Mutating a nanobody against a DUF6881 protein

The target is a DUF6881 domain-containing protein from Actinomycetes: MKYLKVKWNHQHPEEPVYFYSELSPERYEVRKIQIYGDGHRDWASETSEHGSAFLAEIQFPSLEEISSDADVQAWDISAEEFEALWQETVNSNEPGSGE

The starting nanobody, numbered sequentially along the chain: EVQLVESGGGQVETGGSLRLSCQASGSWSSPIADAWFRQRPGKEREFVATIFKKKGETTYGSSVKGRFTISRDNAKSTVYLQMNSLKPEDTAVYYCYAFVGFEWSWGQGTQVTVSS

The two are predicted to dock like this:
Amino acid sequence: MKYLKVKWNHQHPEEPVYFYSELSPERYEVRKIQIYGDGHRDWASETSEHGSAFLAEIQFPSLEEISSDADVQAWDISAEEFEALWQETVNSNEPGSGE
Amino acid sequence: EVQLVESGGGQVETGGSLRLSCQASGSWSSPIADAWFRQRPGKEREFVATIFKKKGETTYGSSVKGRFTISRDNAKSTVYLQMNSLKPEDTAVYYCYAFVGFEWSWGQGTQVTVSS
């Protein structure tokens, strides 16, 4: 498994500014978190979708392809960093969470 | 916001050719990756082809490999699907699918009908 973090620099409040992706060895996205400028998060997995997030339907571009856009910064992250964020995100958005 | 507009669909006889176009429009970057999918009558949407912007690397579905060619014109933010040796089984709605502004977007589709 590979884990990516992406920062997208833009001025559109309706679009996410950070993306986190879990990729299979074949580079298919299997989990995603996207974070907006106001801090809210949408996420997706192979079995669930929350908000406007849904998984890529083709193999993910290479890090080199993603980084070719001057407004995008991308790098590998650890499985531990991704999993911690995933658990925080999913638990915060479950019905009845925080009640 | 990014919009994808397909064109070039229509009716053609078996053995004929068509060229589909998909033009991305919007206020920010051009697509990093582009793909074509199709939905044949009564079937689920299936992968046709993909191309990546920087290296131009392409991949094809097995049913179209050797007959279809995906390409792009970066200056026009346009992706093409050249379809040769068309068969009735290629009859479908063809959809553009693009990775733009780090989001995946679908076009509205264009009908291709191949008569026997």

All structures and binding effects here are computed rather than measured, and could be mistaken.

The predicted verdict on Trp28His, Ala33Met and Tyr97Arg together is reduced binding. In the starting binder, CDR1's Trp28 lies against the target's Trp8, His12 and Glu15, while Ala33 only grazes Ile58 and Pro61. Tyr97, in CDR3, rests on the target's Glu57 and Ile58 and hydrogen bonds to the Glu57 backbone. The mutant has no reliable placement, so losing those aromatic surfaces is only a plausible explanation. The starting sequence remains the working design.

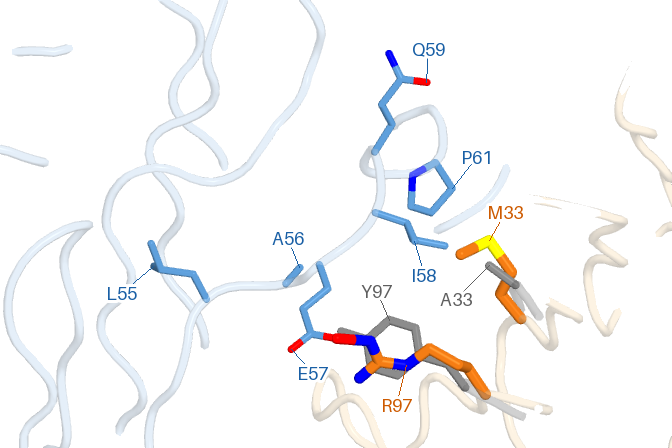
Tyr97Arg and Ala33Met near the target's Glu57, Ile58 and Pro61, with old side chains gray, new ones orange and target residues blue. In every panel, a dashed line is a polar contact in that particular model; only those that persist from model to model count as bonds in the text.

If Phe52Tyr is introduced, binding is predicted to improve. This CDR2 ring keeps its seat on the target's Pro61 and Glu65 and gains a hydrogen bond to the Gln59 backbone. The added hydroxyl probably explains the benefit, which comes even though the binder's Ser29 loses its hydrogen bond to the target's Asp69. Tyr52 joins the working design.

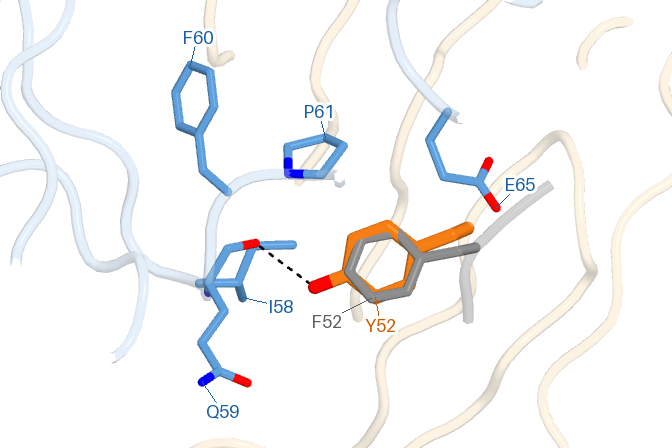
Phe52Tyr beside the target's Gln59, Pro61 and Glu65.

Once Ile32Phe, Tyr52Ala and Phe102Ile are made, the modelled interaction is undermined. CDR1's Ile32 normally sits against the target's Pro61, Glu65 and Ile66, and CDR3's Phe102 against the hydrophobic Val6, Phe19 and Ile66. The mutant disturbs both sites and strips the ring from position 52. Its pose is too uncertain to apportion blame, and it is set aside.

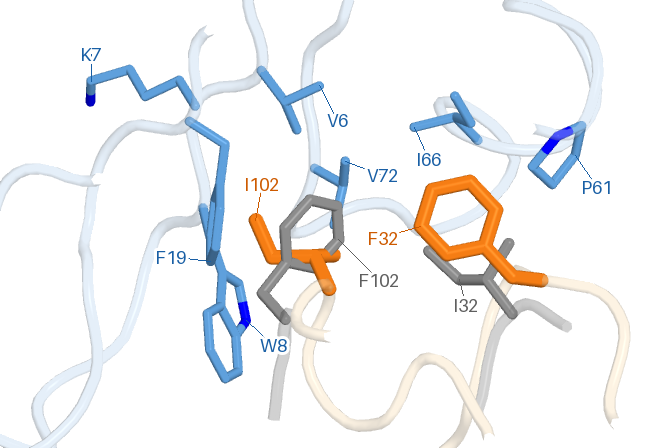
Phe102Ile and Ile32Phe among the target's Val6, Phe19, Pro61 and Ile66.

Carrying Tyr52Gly alone, the binder is expected to attach far less firmly. Glycine has nothing to lay on the target's Pro61 and Glu65 and no hydroxyl for Gln59, and it may also loosen CDR2. No dependable pose emerges, but the size of the loss suggests that Tyr52 is an anchor, and it stays.

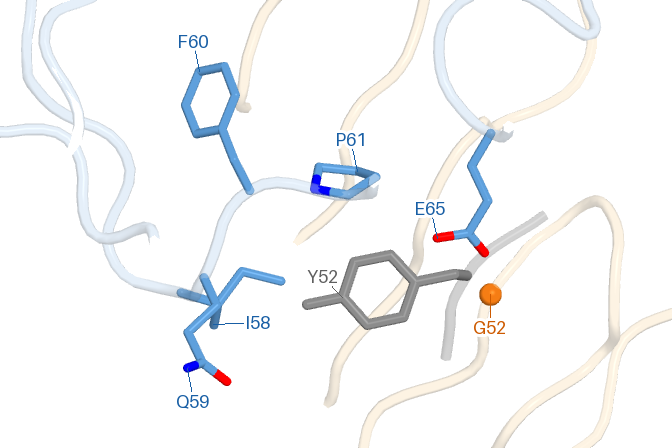
Tyr52Gly near the target's Gln59, Pro61 and Glu65.

For Tyr97Asn with Phe99Val, the computed verdict is weaker binding. These CDR3 rings cover one target loop, Tyr97 at Glu57 and Ile58, and Phe99 at Pro61. The shorter replacements probably cannot span that surface, though the mutant cannot be placed with confidence. Both rings are retained.

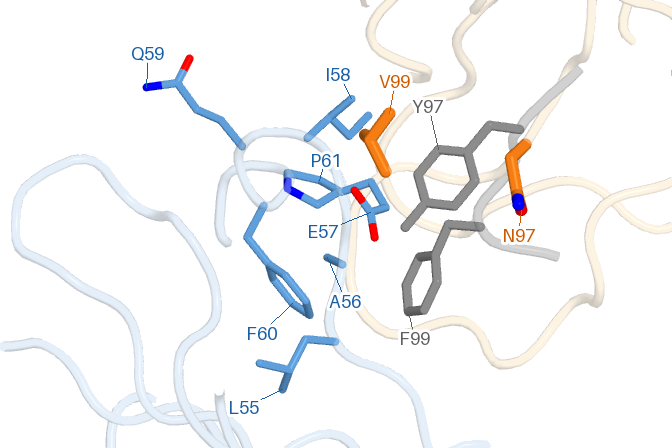
Tyr97Asn and Phe99Val, laid onto the earlier design's pose, by the target's Glu57, Ile58 and Pro61.

If Trp28Ile and Lys54Arg are introduced, the prediction is impaired binding. Ile28 still touches the target's Trp8 and His12, though with less surface to offer than tryptophan. In CDR2, Lys54 rests on the target's Glu65 and Ser68 and makes a backbone hydrogen bond to Glu65, whereas Arg54 keeps only the packing on Glu65. The binder's Tyr52 also slips off Glu65, while Ser29 recovers its bond to Asp69. Either mutation could be responsible, and neither is kept.

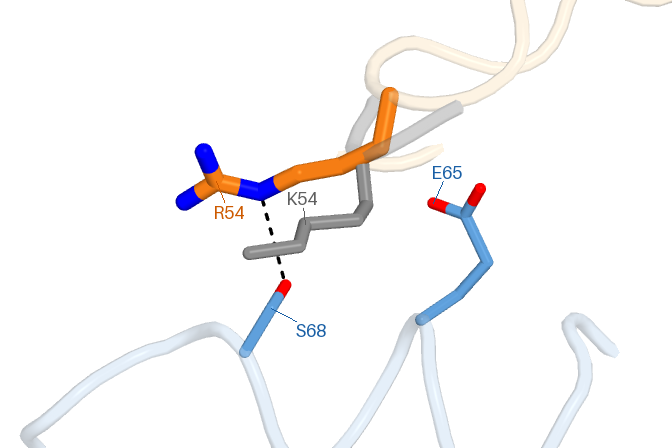
Lys54Arg beside the target's Glu65 and Ser68.

Once Val100Ser is made, the predicted interaction is about the same as in the working design. Neither side chain at this CDR3 position makes steady contact with the target, which probably explains the indifference. Val100 stays.

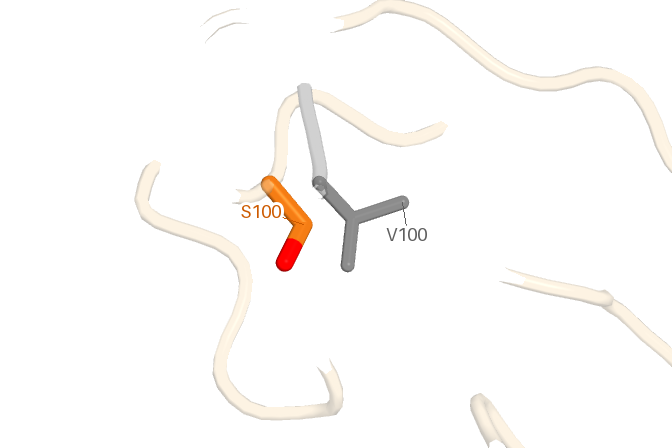
Val100Ser, with no target residue close enough to be drawn.

With Tyr52Lys, Phe102Leu and Trp104Pro, the binder is predicted to hold much less firmly. Three aromatics go at once: the Tyr52 anchor, Phe102 on the hydrophobic patch, and CDR3's Trp104, which covers the target's Ala56, Ile58, Phe60 and Pro61. Proline could also distort the loop. With no credible pose to separate these effects, the mutant is dropped.

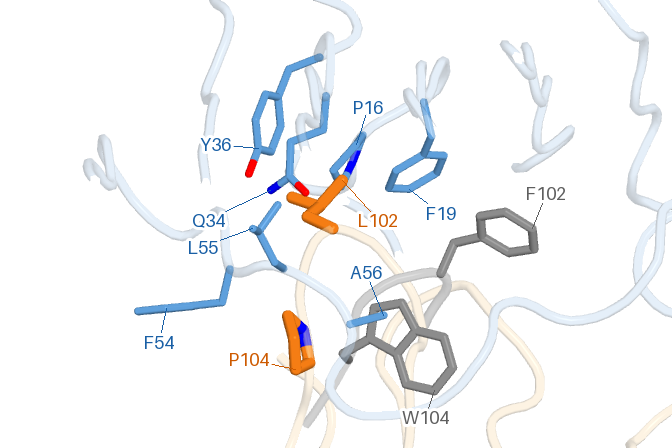
Phe102Leu and Trp104Pro, laid onto the earlier design's pose, near the target's Phe19 and Ala56.

The modelled verdict on Lys55Ser is improved binding. This CDR2 residue already bonds through its backbone to Glu65, on a target helix. Serine keeps that link and adds a side-chain hydrogen bond to the same glutamate, and the binder's Ser29 regains Asp69. A short hydroxyl seems to serve better here than a long, flexible positive charge, so Ser55 is carried forward.

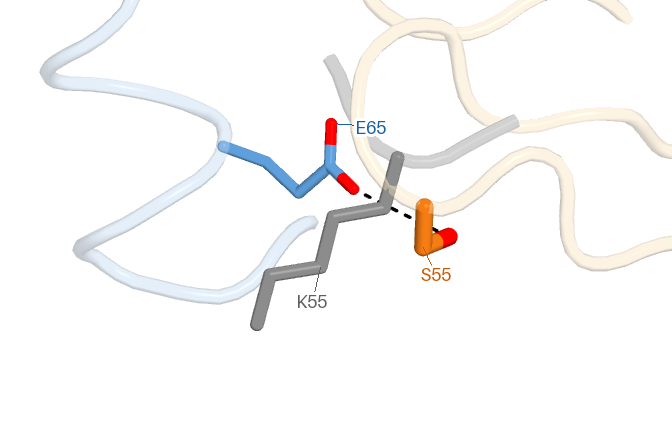
Lys55Ser next to the target's Glu65.

If Ile32Thr, Thr50Asp and Phe99Tyr are combined, severe impairment is expected. Ile32 and Phe99 both lean on the target's Pro61, with Ile32 also reaching Ile66, while Thr50 in CDR2 just brushes Ile58. Each mutation brings polarity or charge to a hydrophobic contact, which may be the trouble, but the mutant's pose is unresolved. The working design is unchanged.

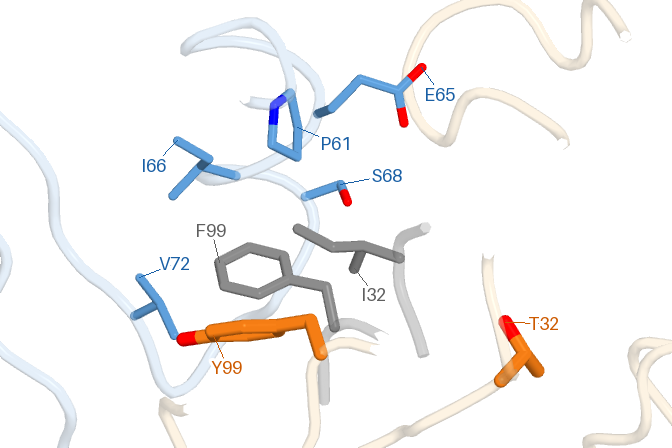
Ile32Thr and Phe99Tyr, laid onto the earlier design's pose, near the target's Pro61 and Ile66.

Once Lys54Arg and Trp104Gly are made, the computed interaction is greatly strengthened. Arg54 gives up lysine's salt bridge to the target's Glu64, keeps the backbone bond to Glu65, and settles against Glu65 and Ser68. Gly104 has no steady contact, but the binder's Phe99 now reaches Ala56 and Ile58, ground that Trp104 used to cover. The binder's Lys53 gains a backbone bond to Glu65, while Ser29 lets go of Asp69 and Phe102 of Trp8. Removing the bulky tryptophan may let the binder reseat, although neither mutation is tested alone. Both enter the working design.

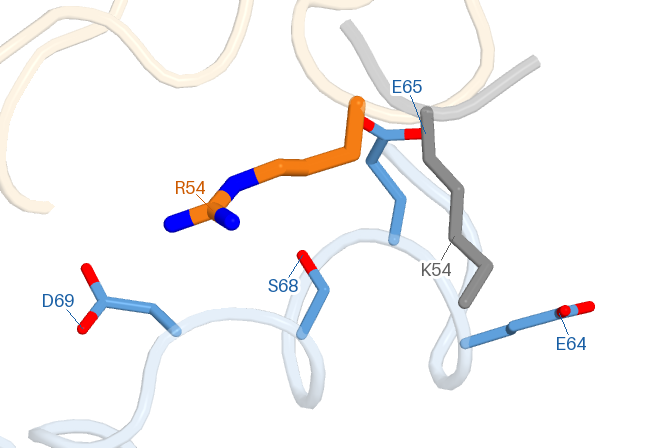
Lys54Arg among the target's Glu64, Glu65, Ser68 and Asp69.

Carrying Trp28Thr, Phe102Pro and Glu103Ala, the binder should attach less firmly, by prediction. Thr28 keeps the target's Trp8 but loses His10, His12 and Glu15, and Pro102 no longer reaches Ile66 or Val72. Ala103, in CDR3, removes a negative charge near the target's Glu15 and touches Trp8 and Phe19. The binder's Ser27 finds a hydrogen bond to His12, and its Glu1 bonds to Glu15, albeit with like charges close together. The lost aromatic packing probably outweighs these gains, and the mutant is discarded.

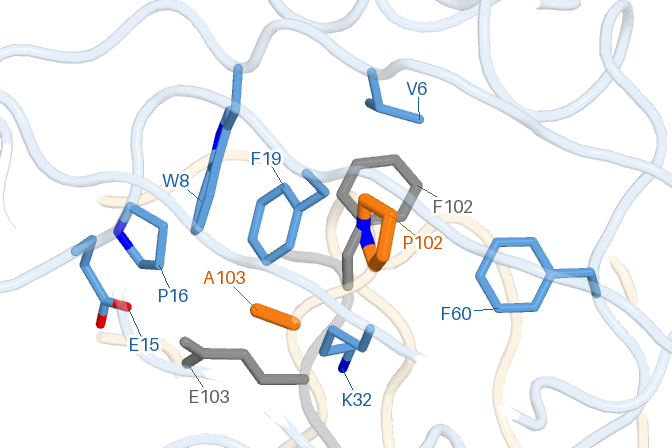
Phe102Pro and Glu103Ala near the target's Val6, Trp8, Glu15 and Phe19.

The verdict predicted for Gly101Tyr is reduced binding. This CDR3 glycine scarcely meets the target's Trp8 and Phe19, whereas tyrosine packs against Trp8 and Val72 and hydrogen bonds to Asp69. Those added contacts do not explain the loss; perhaps the loop needs glycine's backbone freedom. Gly101 stays.

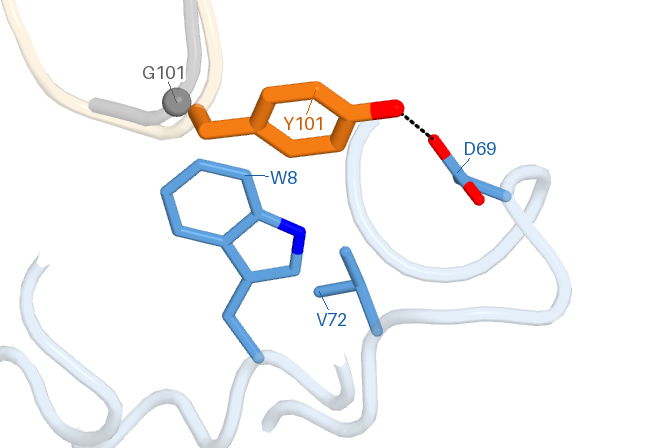
Gly101Tyr beside the target's Trp8, Asp69 and Val72.

If Ala33Trp and Phe102Met are introduced, modelled binding falls sharply. Trp33 spreads over the target's Ile58, Phe60 and Pro61, while Met102 keeps most of phenylalanine's contacts but loses Val72 and a backbone bond to Lys32. Elsewhere the binder's Phe47 gains Ile58 and Lys53 forms a salt bridge with Asp69, but Ile32 leaves Pro61, Phe99 leaves Phe60, and Ser55 loses its side-chain bond to Glu65. The tryptophan may be crowding out its neighbours, though methionine could share the blame. Neither is adopted.

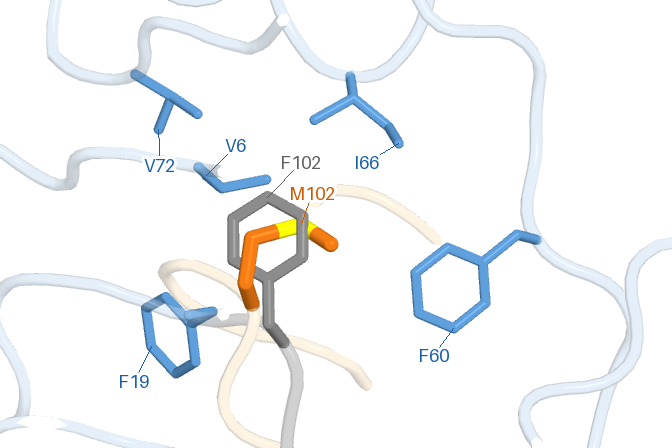
Phe102Met against the target's Val6, Phe19, Phe60, Ile66 and Val72.

Once Ser30Arg, Lys53Leu and Glu103Ser are made, the predicted interaction is strengthened. In CDR1, Arg30 forms a salt bridge with the target's Asp69, where serine had no steady partner. Leu53, in CDR2, preserves the backbone bond to Glu65. Ser103 gives up packing on the target's Pro16 and Phe19 and only skims Lys32, but removes the like charge near Glu15. The binder's Phe102 loses Phe60. A better electrostatic match to this acidic surface is a reasonable reading, and the three go forward together without individual credit.

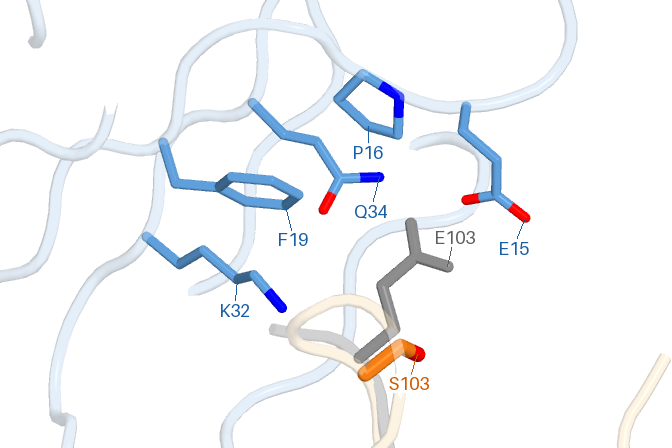
Glu103Ser near the target's Glu15, Pro16, Phe19 and Lys32.

Carrying Ser29Asp, Phe102Pro and Gly104Glu, the binder is expected to attach far more weakly. Asp29 loses serine's contact with the target's Trp8, Pro102 holds only Val6 and Phe19, and Glu104 touches Ala56. The binder's Ile32 and Ser103 pick up Ile66 and Trp8 respectively, but Trp28 loses Glu15 and Leu53 its bond to Glu65. Adding acids against an acidic target may compound the loss of the ring. The working design stands.

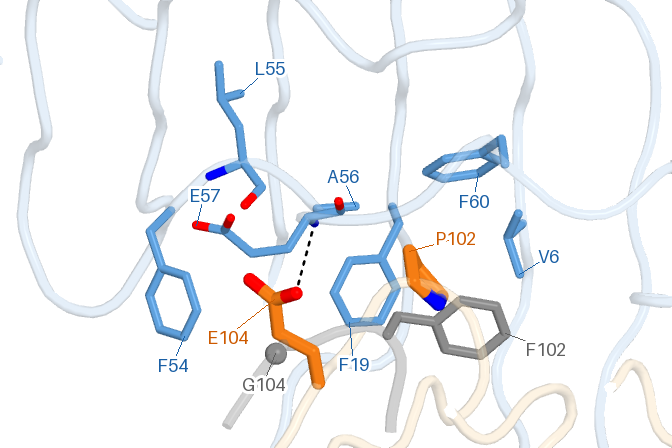
Phe102Pro and Gly104Glu near the target's Val6, Phe19, Ala56 and Glu57.

On Gly101Leu, the computed verdict is weaker binding. Leucine packs on the target's Val6, Trp8, Phe19 and Val72, but the binder's Phe102 comes away from Val6 and Ile66 and toward Glu15, and Arg30 takes over from Ser29 at Trp8. Leucine seems to compete with Phe102 for the same patch, and it is not kept.

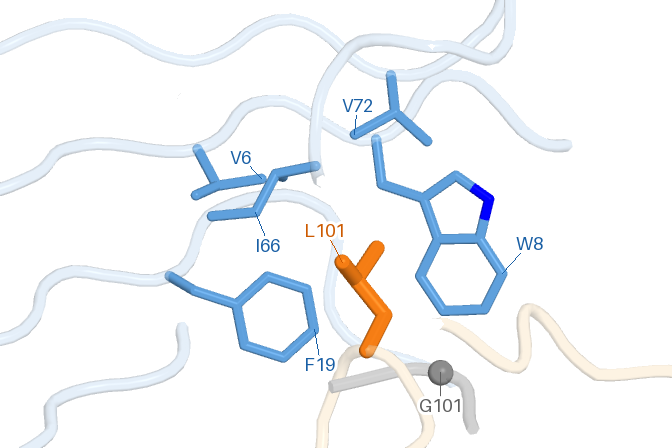
Gly101Leu among the target's Val6, Trp8, Phe19 and Val72.

If Val100Ser accompanies Gly101Leu, the prediction is again impairment relative to the working design. Ser100 makes no steady contact, and Leu101 lies on the target's Trp8, Phe19 and Val72. The binder's Phe102 loses Val72, Trp28 loses His10, and Ser29 loses Trp8. Both mutations are left behind. Since tyrosine and leucine each add contacts at 101 without benefit, the loop probably sits best with no side chain there.

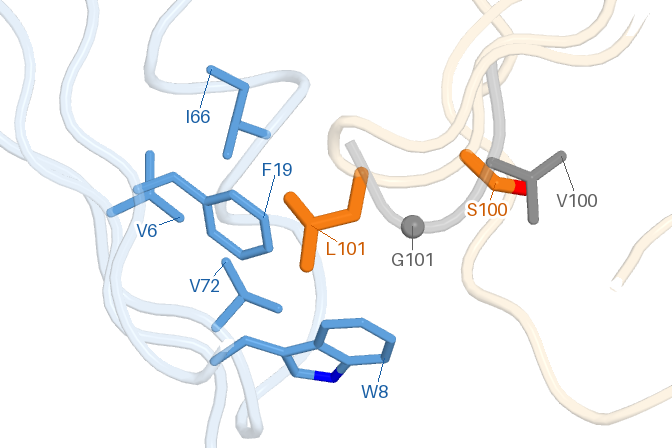
Gly101Leu and Val100Ser by the target's Trp8, Phe19 and Val72.

Once Phe102Pro is made on its own, the modelled interaction is weakened. Proline keeps the target's Val6 and Phe19 and the backbone bond to Lys32, but cannot reach Trp8, Ile66 or Val72. The binder's Ile32 gains Glu65 and Ile66 and Val100 gains Trp8, while Ser29 loses Trp8 and Leu53 its bond to Glu65. The large ring appears necessary to fill this site, so Phe102 stays.

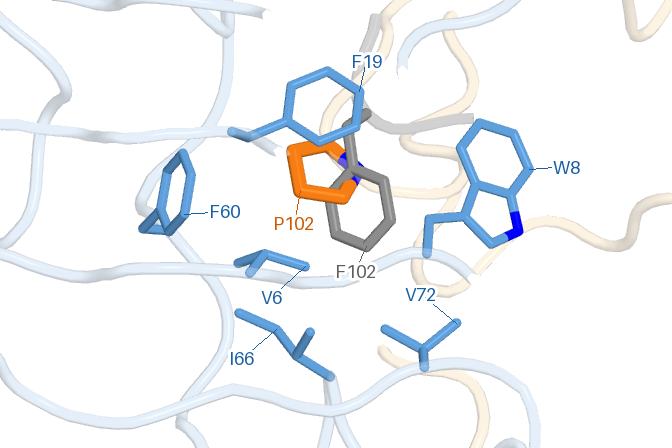
Phe102Pro facing the target's Val6, Trp8, Phe19, Ile66 and Val72.

The best design overall carries Ser30Arg, Phe52Tyr, Lys53Leu, Lys54Arg, Lys55Ser, Glu103Ser and Trp104Gly. It has a confidently modelled interface and is predicted to bind far better than the starting nanobody.

Its sequence is: EVQLVESGGGQVETGGSLRLSCQASGSWSRPIADAWFRQRPGKEREFVATIYLRSGETTYGSSVKGRFTISRDNAKSTVYLQMNSLKPEDTAVYYCYAFVGFSGSWGQGTQVTVSS

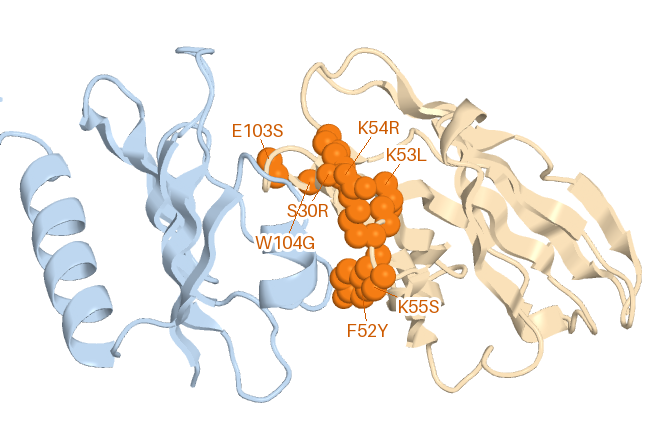
The whole final complex, with the target pale blue, the binder pale orange and side chains that differ from the start as orange spheres.

The predictions favor a binder that covers this target's hydrophobic surfaces with well-placed rings. Phenylalanine at 102 fills the patch formed by the target's Val6, Trp8, Phe19, Ile66 and Val72, and tyrosine at 52 lies on Pro61 while bonding to the Gln59 backbone. The binder's Tyr97, Phe99 and Ile32 cover the loop from Ala56 to Pro61, and Trp28 covers Trp8 and the nearby histidines, though these four are only ever changed alongside other residues. The target's acids appear to want hydrogen bond donors or positive partners: Glu65 takes the binder's backbone at 53 to 55 and a serine hydroxyl at 55, and Asp69 takes arginine at 30. Arginine at 54 paired with glycine at 104 is strongly favored, and a small neutral residue at 103 belongs to another favored combination. The things to avoid are shrinking the rings at 52 and 102, putting a large side chain at 101 and, less certainly, adding bulk at 33 or negative charge facing the target.